A tryptophan sits in a loop of the target, with acidic residues close by, offering a broad ring to pack against amid groups that can form hydrogen bonds. The target is a Paenibacillaceae protein containing the allosteric (dimerisation) domain of 2-isopropylmalate synthase LeuA.

Target sequence: MKDWRNITIEGIGSIEKVVAEFNVWPDHRLSISKFKVKIREKKSGSFFGTANVAVKSQIDGEPDWISGSGDTVAEALEDTVRNFLSTLDGFSELLEDDFIWADLYDF

Starting nanobody (VHH): QLQLVESGGGLVQAGGSLRLSCTASGSTRNMGWFRQGPGKEREFVASINRSGRVTYYVDSVKGRFTISRDNAKNTLYLQMNSLKSEDTAVYYCAAMTPPFTDEFDHWGKGTRVTVSS

This is the structural model for those sequences.
Amino acid sequence: MKDWRNITIEGIGSIEKVVAEFNVWPDHRLSISKFKVKIREKKSGSFFGTANVAVKSQIDGEPDWISGSGDTVAEALEDTVRNFLSTLDGFSELLEDDFIWADLYDF
Amino acid sequence: QLQLVESGGGLVQAGGSLRLSCTASGSTRNMGWFRQGPGKEREFVASINRSGRVTYYVDSVKGRFTISRDNAKNTLYLQMNSLKSEDTAVYYCAAMTPPFTDEFDHWGKGTRVTVSS
């Protein structure tokens, strides 16, 4: 039986299954209008999410890229968004320049 | 190549405390601790994101263990309190370096923790 997890092609190191992409609109208190969350299925059957935005960490100025996880797509999405919001704790003001954006194809 | 070196393992009585350290040779994203007890599979213990704001713990250590990091020193910590004999294991430091993955791609050699009754 064909299963994407079992596909092997010479010259290809790995395959990832993207199962969903979500547009997420923060409320008006953030300085950004929307960002994307991409949900990937793991070989285990659970899911993880990544976002195309990160805040520059107040500790060292480097992007604080996060991921989230869950047993369902919805759980992974929620965990990803909550983890992103957690990185914003401690900012008294968020400006557009506090954020770094990934390419829409490479996140 | 990124290298991870653990320290702080040892022998401790049940109810005691230890602090494990792991020094990375360079910058990392997420870092974590795993452990492997005698005759058991390696299991996740705790993880932390780069800023320290996102942490995860396995249920059996919640409230007893605290993960933290000091990015200026490239050092990861695990404060282990109220230790039990079941915490006896080799503890491994792990790191993620590329963005947009949930897999730890670098591993230390481990430090041994023995909890005696």
């Amino acid at each position: 039986m064909k299963d994407w997890r079992n596909i092997t092609i010479e010259g290809i190191g790995s395959i990832e299954k993207v199962v969903a992409e979500f547009n997420v609109w923060p409320d008006h208190r953030l300085s950004i209008s929307k960002f994307k969350v991409k949900i990937r299925e793991k070989k285990s059957g659970s899911f993880f999410g990544t976002a195309n935005v990160a805040v520059k960490s107040q500790i060292d100025g480097e992007p604080d890229w996060i991921s989230g996880s869950g047993d369902t797509v919805a759980e992974a999405l929620e965990d990803t968004v909550r983890n992103f919001l957690s990185t914003l704790d401690g900012f008294s003001e968020l400006l557009e320049d506090d954020f770094i954006w990934a390419d829409l194809y490479d996140f | 190549q990124l290298q991870l070196v653990e320290s702080g393992g040892g022998l401790v009585q049940a109810g005691g405390s230890l602090r494990l350290s792991c020094t990375a040779s360079g910058s990392t994203r997420n870092m974590g601790w795993f452990r492997q007890g005698p005759g058991k599979e390696r299991e996740f213990v705790a993880s932390i994101n780069r800023s320290g704001r996102v942490t995860y713990y396995v249920d059996s250590v919640k409230g007893r263990f605290t993960i933290s990091r000091d990015n200026a020193k490239n050092t990861l910590y695990l404060q282990m309190n109220s230790l039990k004999s079941e915490d006896t294991a080799v503890y491994y430091c792990a790191a993620m370096t590329p963005p947009f993955t949930d897999e730890f791609d670098h591993w230390g050699k481990g430090t041994r923790v023995t909890v005696s009754s």

Residues are numbered sequentially along each chain, not by an antibody scheme. Every structure and every verdict on binding here comes from computation, and none from measurement. Each mutant is made from the best design so far, called the reference, and compared with it. The first reference is the starting nanobody, which has no reliably predicted position on the target.

## Mutant 1: R29F+T101A

Binder R29, in CDR1, becomes aromatic, while T101, in CDR3, loses its hydroxyl. Neither has contacts that can be assigned yet. What does a more hydrophobic pair do?

Result: A predicted loss. The nanobody still cannot be placed with confidence, so no contacts explain the difference, and the starting design remains the reference.

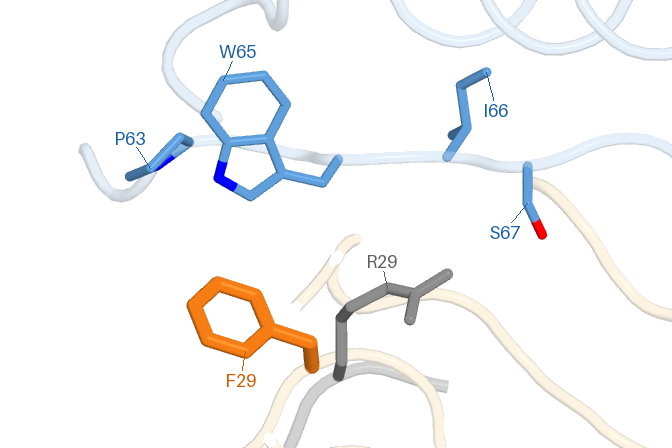
R29F is shown near target P63, W65, I66 and S67, with the old side chain gray, the new one orange and target residues blue. Each close-up shows one of several predicted models, with close polar atoms joined by dashes; the text counts only contacts that most of the models share.

## Mutant 2: R53S

In the binder's CDR2, the long, positive R53, with no known partner, becomes a small polar serine. How much can this one side chain matter?

Result: The change is expected to help, and the mutant becomes the reference. A credible binding position emerges, with binder S53 against S86 in a target helix. A short side chain probably lets CDR2 approach that helix more comfortably.

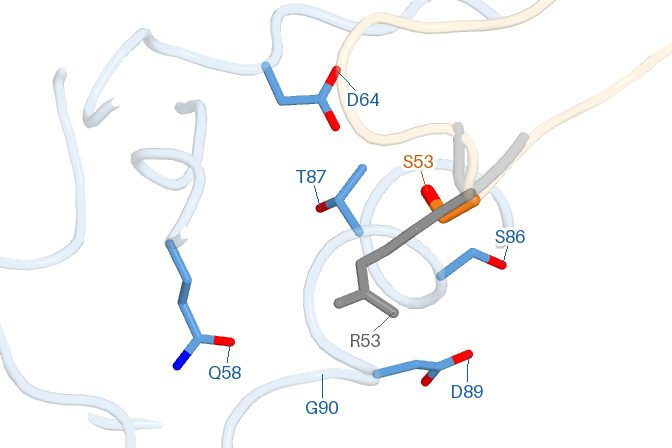
R53S is shown with target D64, S86, T87 and D89.

## Mutant 3: V54N+F100Y

Binder V54 rests against target N83, and binder F100 lies against target W65, A102 and F107. What happens when both positions gain a polar group?

Result: A large predicted loss, and neither change is kept. The nanobody no longer has a dependable placement. Polar groups can be costly to bury, but this pair cannot show whether either change is harmful alone.

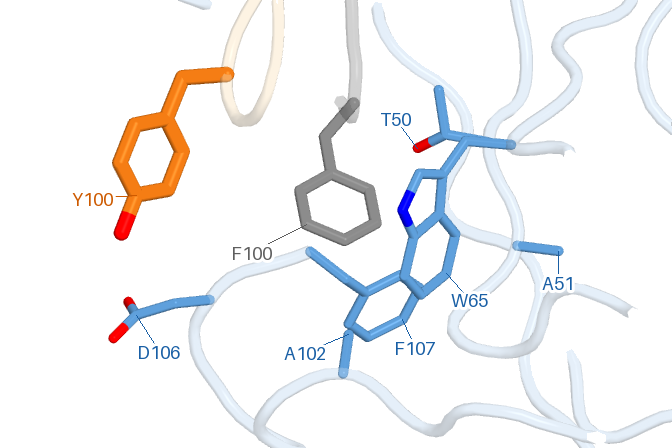
F100Y, laid onto the reference's pose, is shown with target W65, A102, D106 and F107.

## Mutant 4: R29G+F100Y

Binder R29 leans on target W65 and hydrogen-bonds to its backbone, while binder F100 touches the same tryptophan along with target A102 and F107. How does glycine at 29 fare alongside tyrosine at 100?

Result: The pair is expected to hurt, so the reference stands. The modelled complex becomes too uncertain to read. Altering both neighbours of target W65 at once may unsettle it, though the blame cannot be divided.

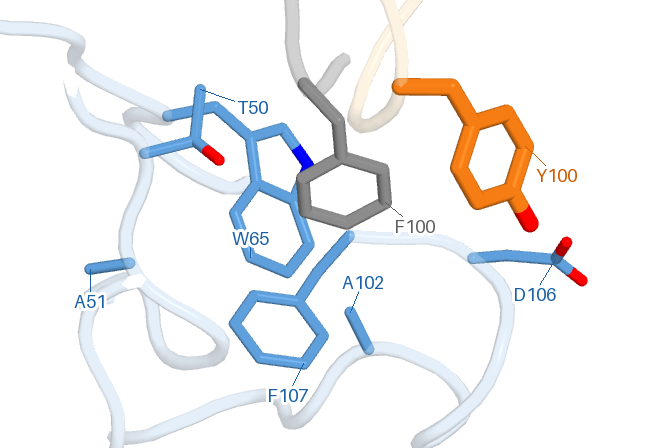
F100Y is shown beside target T50, W65, A102 and F107.

## Mutant 5: R29L+F100V

The same binder residues around target W65 now become aliphatic. Can leucine and valine do the work of arginine and phenylalanine?

Result: The predicted loss is large, with no trustworthy placement, and the mutant is dropped. Valine may be too short to span target W65, A102 and F107 as a ring does, although R29L could also contribute.

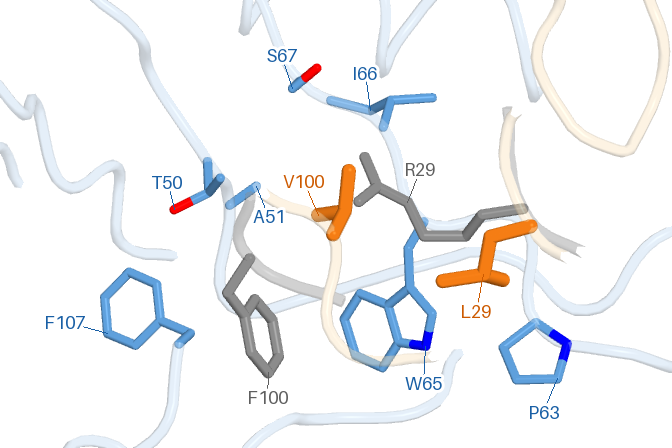
R29L+F100V is shown with target T50, P63, W65, S67 and F107.

## Mutant 6: V54N+P98E

Binder V54, against target N83, becomes an amide. Binder P98, which has no lasting contact with the target, becomes glutamate. What follows from changing CDR2 and CDR3 in this way?

Result: A predicted gain, and both changes enter the reference. Binder N54 still packs against target N83 and adds a hydrogen bond to its backbone, while E98 finds no steady partner. Elsewhere, binder N49 comes to rest on target I66, and binder D102 loses a hydrogen bond to target S67.

The new bond is a plausible benefit, but V54N was also part of the large loss in mutant 3. Its value may depend on context, and replacing the proline may matter through loop shape.

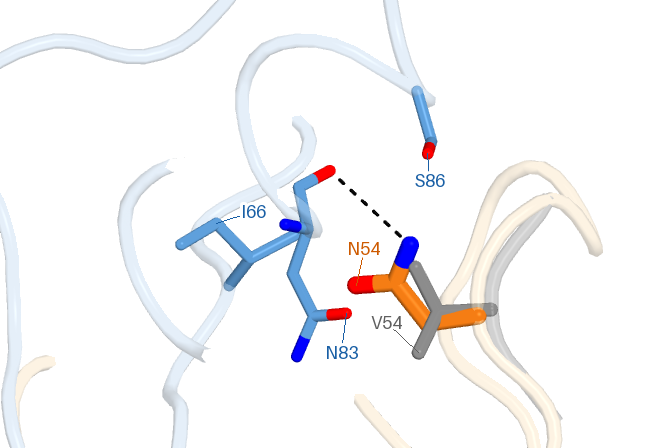
V54N is shown with target I66, N83 and S86.

## Mutant 7: S51N+F100Y

Binder S51 hydrogen-bonds to target D64 through both backbone and side chain. Binder F100 now touches target T50, W65, A102, D106 and F107. What comes of slightly enlarging each?

Result: This combination is expected to hurt and is set aside. Binder N51 keeps the bonds to target D64, and also touches target T87 and bonds to its backbone. However, binder Y100 lacks the contact with target T50, and binder N49 leaves target I66. An added hydrogen bond evidently need not outweigh small shifts in packing.

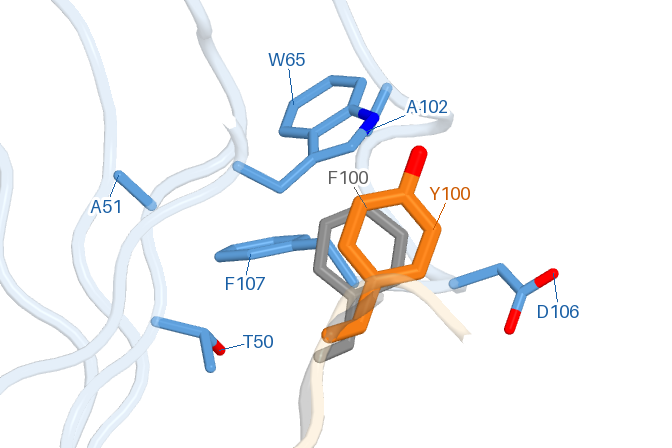
F100Y is shown among target T50, W65, A102, D106 and F107.

## Mutant 8: F100Y

Binder F100 sits in that same patch, from target T50 and W65 across to F107. What does adding a hydroxyl do by itself?

Result: Essentially no predicted change, so the reference keeps F100. The tyrosine holds on to target W65, A102 and F107 but not T50 or D106. The shared ring seems to supply what matters, which suggests that the earlier losses involving F100Y came from its companion changes or from the combinations.

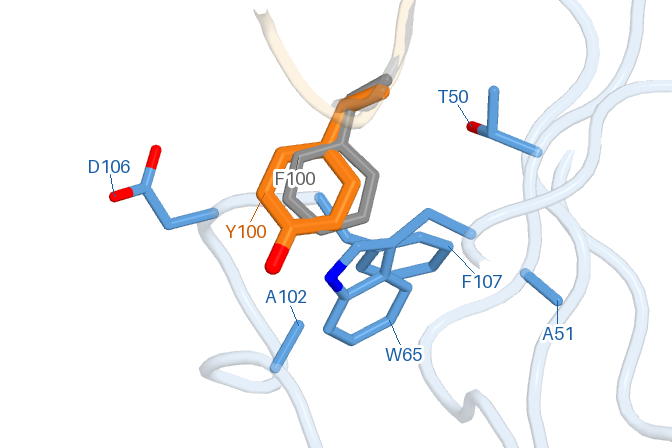
F100Y is shown with target T50, A51, W65, A102, D106 and F107.

## Mutant 9: N54H+F100T

Binder N54 packs against target N83 and bonds to its backbone, while binder F100 covers the patch around target W65 and F107. What if position 54 gains a ring and position 100 gives one up?

Result: A large loss is predicted, and the reference is unchanged. The mutant cannot be positioned reliably. As with valine, a small branched residue at 100 probably leaves the aromatic patch poorly covered, but the histidine may share responsibility.

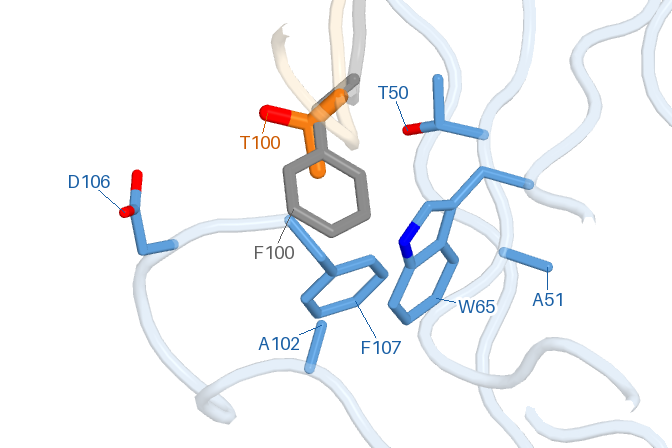
F100T is shown with target T50, W65, A102 and F107.

## Mutant 10: S53R+N54V

Binder S53 touches target S86, and binder N54 bonds to the backbone of target N83. How do the original residues compare now that E98 is present?

Result: Restoring them gives a predicted loss, so S53 and N54 stay. Binder R53 reaches target S86, T87 and D89, bonding to the backbone of D89. Binder V54 touches target N83 without the hydrogen bond. That missing bond, the arginine's bulk or both may outweigh the wider reach.

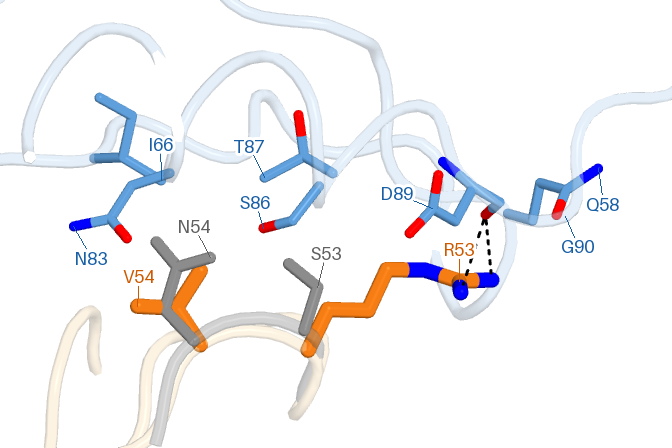
S53R+N54V is shown with target N83, S86, T87 and D89.

## Mutant 11: S53G+T101I

Binder S53, against target S86, loses its side chain. Binder T101, which only grazes target F48, T50 and S67, becomes larger and more hydrophobic. Where does this trade lead?

Result: It is expected to hurt badly and is discarded. No convincing complex remains. Glycine might loosen CDR2, or isoleucine might crowd the target surface, but there are no contacts to test either idea.

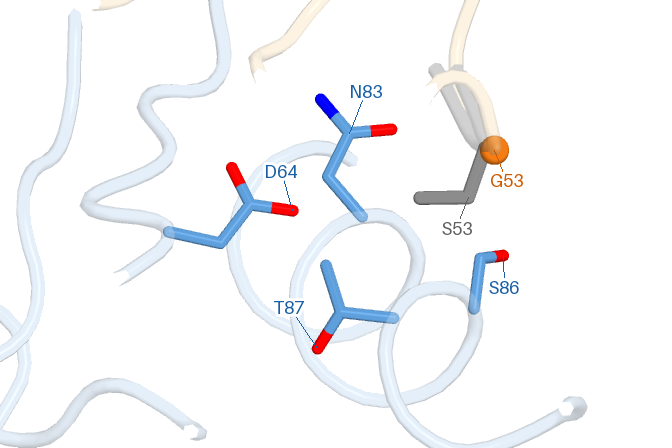
S53G, laid onto the reference's pose, is shown with target D64, N83, S86 and T87.

## Mutant 12: T55I+F100Y

Binder T55 makes no sustained contact with the target, while binder F100 meets target T50, W65, A102, D106 and F107. How does tyrosine fare with isoleucine at 55?

Result: The pair brings a predicted gain and becomes the reference. Binder Y100 keeps those partners except T50, I55 has no steady target contact, and binder N49 slips off target I66. These contacts do not explain the gain. Since F100Y alone was neutral, I55 seems to contribute indirectly, alone or with the tyrosine, perhaps by shaping CDR2.

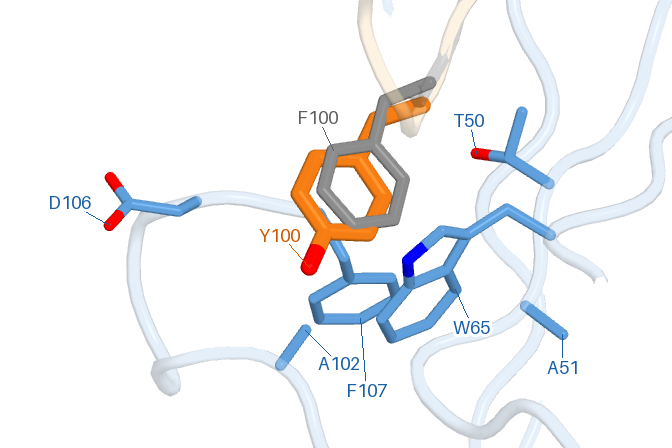
F100Y is shown against target T50, W65, A102, D106 and F107.

## Mutant 13: R29G

Binder R29 still lies on target W65 and hydrogen-bonds to its backbone. What is that side chain worth when it alone is removed?

Result: Predicted binding is about level, and the reference keeps R29. Glycine makes no lasting target contact, so the arginine's interactions appear dispensable here. The same G29 and Y100 gave a loss in mutant 4, suggesting that the changes since adopted at 54, 55 and 98 make the design more tolerant.

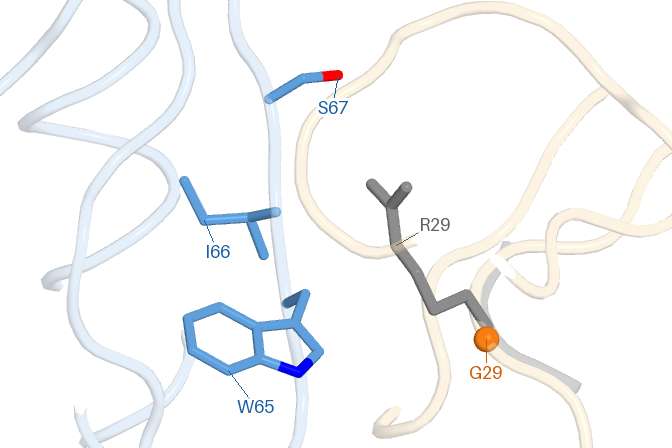
R29G is shown with target W65, I66 and S67.

## Mutant 14: S53R

Binder S53 rests on target S86. What does arginine do here when the neighbouring N54 is left in place?

Result: A large predicted loss, so serine stays. Binder R53 touches target S86, T87 and D89, and its backbone bonds to S86. Meanwhile, the backbones of binder R50 and S51 lose their hydrogen bonds to target D64. Making room for arginine probably shifts CDR2 away from more valuable contacts.

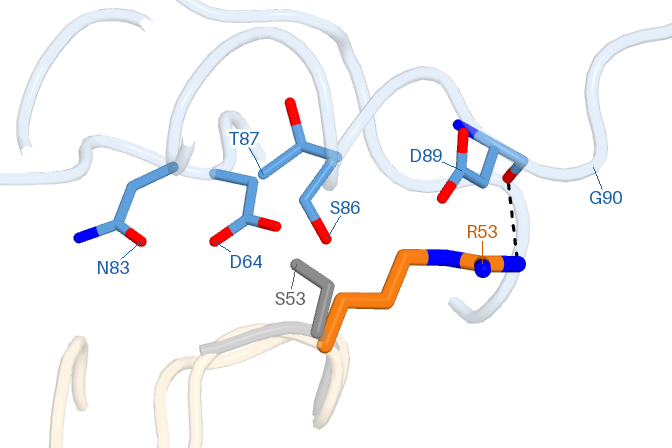
S53R is shown with target D64, S86, T87 and D89.

## Mutant 15: N30T+M96I

Binder N30 only brushes target W65 and S67, and binder M96 has no regular target partner. What happens when both become beta-branched?

Result: The changes are expected to hurt greatly, and neither is carried forward. Neither new residue holds a target contact, and the backbone bonds from binder R50 and S51 to target D64 disappear again. One or both of the original residues may support the loop arrangement that presents CDR2.

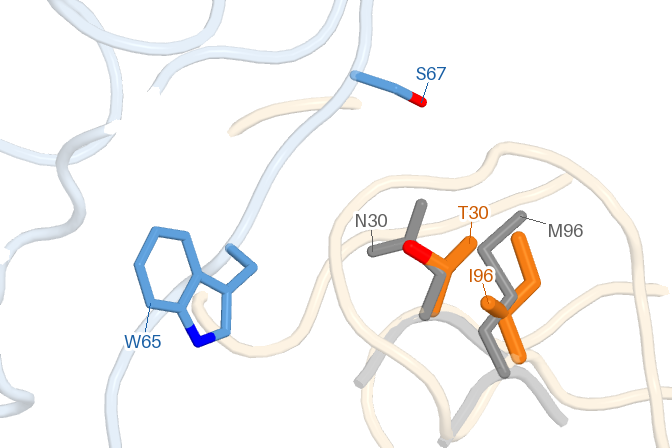
N30T+M96I is shown with target W65 and S67.

## Mutant 16: N54D+Y100W

Binder N54 bonds to the backbone of target N83, and binder Y100 contacts target W65, A102, D106 and F107. How do an acid at 54 and a larger ring at 100 suit these sites?

Result: The prediction is a large loss, and the reference holds. Binder D54 touches target N83 but loses the hydrogen bond, plausibly because aspartate cannot donate one to a backbone carbonyl. Binder W100 keeps its neighbours except target D106. Either change could be responsible.

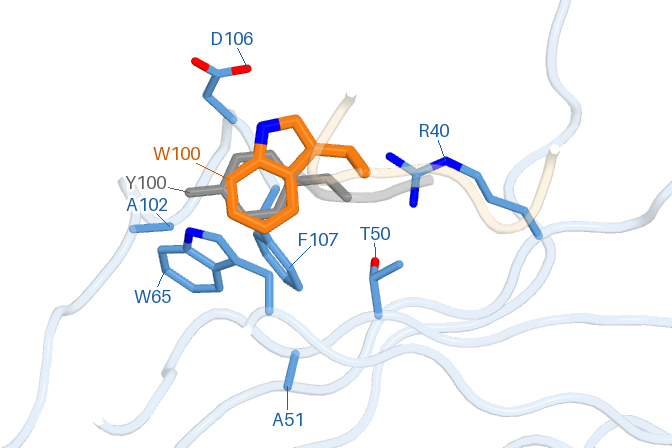
Y100W is shown with target R40, W65, A102, D106 and F107.

## The resulting design

The best design is mutant 12, which carries R53S+V54N+T55I+P98E+F100Y. It shows a large predicted gain over the start, with moderate confidence in the modelled interface.

Final sequence: QLQLVESGGGLVQAGGSLRLSCTASGSTRNMGWFRQGPGKEREFVASINRSGSNIYYVDSVKGRFTISRDNAKNTLYLQMNSLKSEDTAVYYCAAMTEPYTDEFDHWGKGTRVTVSS

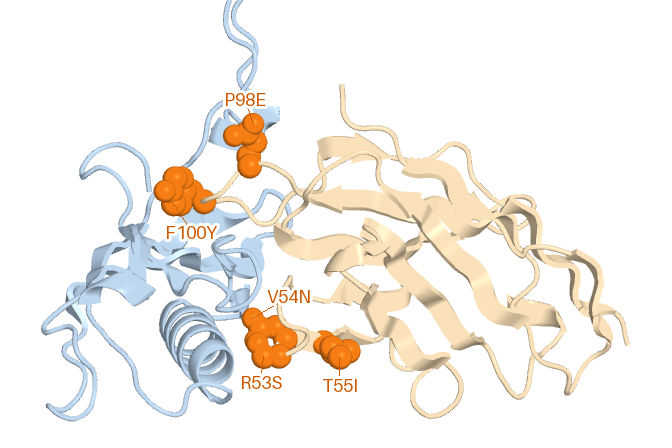
The whole complex is shown with the target pale blue, the binder pale orange and the side chains that differ from the start as orange spheres.

## What this target wants

The predictions favor a polar CDR2 fitted closely to the target's acidic loop and nearby helix. Binder N49, R50 and S51 hydrogen-bond to target D64, and R50 also forms a salt bridge with target D60 and lies against E62. Serine is preferred at binder 53, beside target S86, and probably at 51. Asparagine at binder 54 appears suited to the backbone of target N83, while binder Y56 bonds to target D79 and N83.

In CDR3, they favor phenylalanine or tyrosine at 100, against target W65, A102 and F107. Binder P99 also rests on target W65, and binder D102 pairs with target K42 and touches F48. Binder positions 49, 50, 56, 99 and 102 were never varied, so their roles rest on the modelled structure alone.

The predictions argue against arginine at binder 53 and against changes that pull the CDR2 backbone from target D64, even changes at positions that hardly meet the target. With less certainty, because they came only in pairs, they also disfavor valine, threonine or tryptophan at binder 100 and histidine or aspartate at binder 54.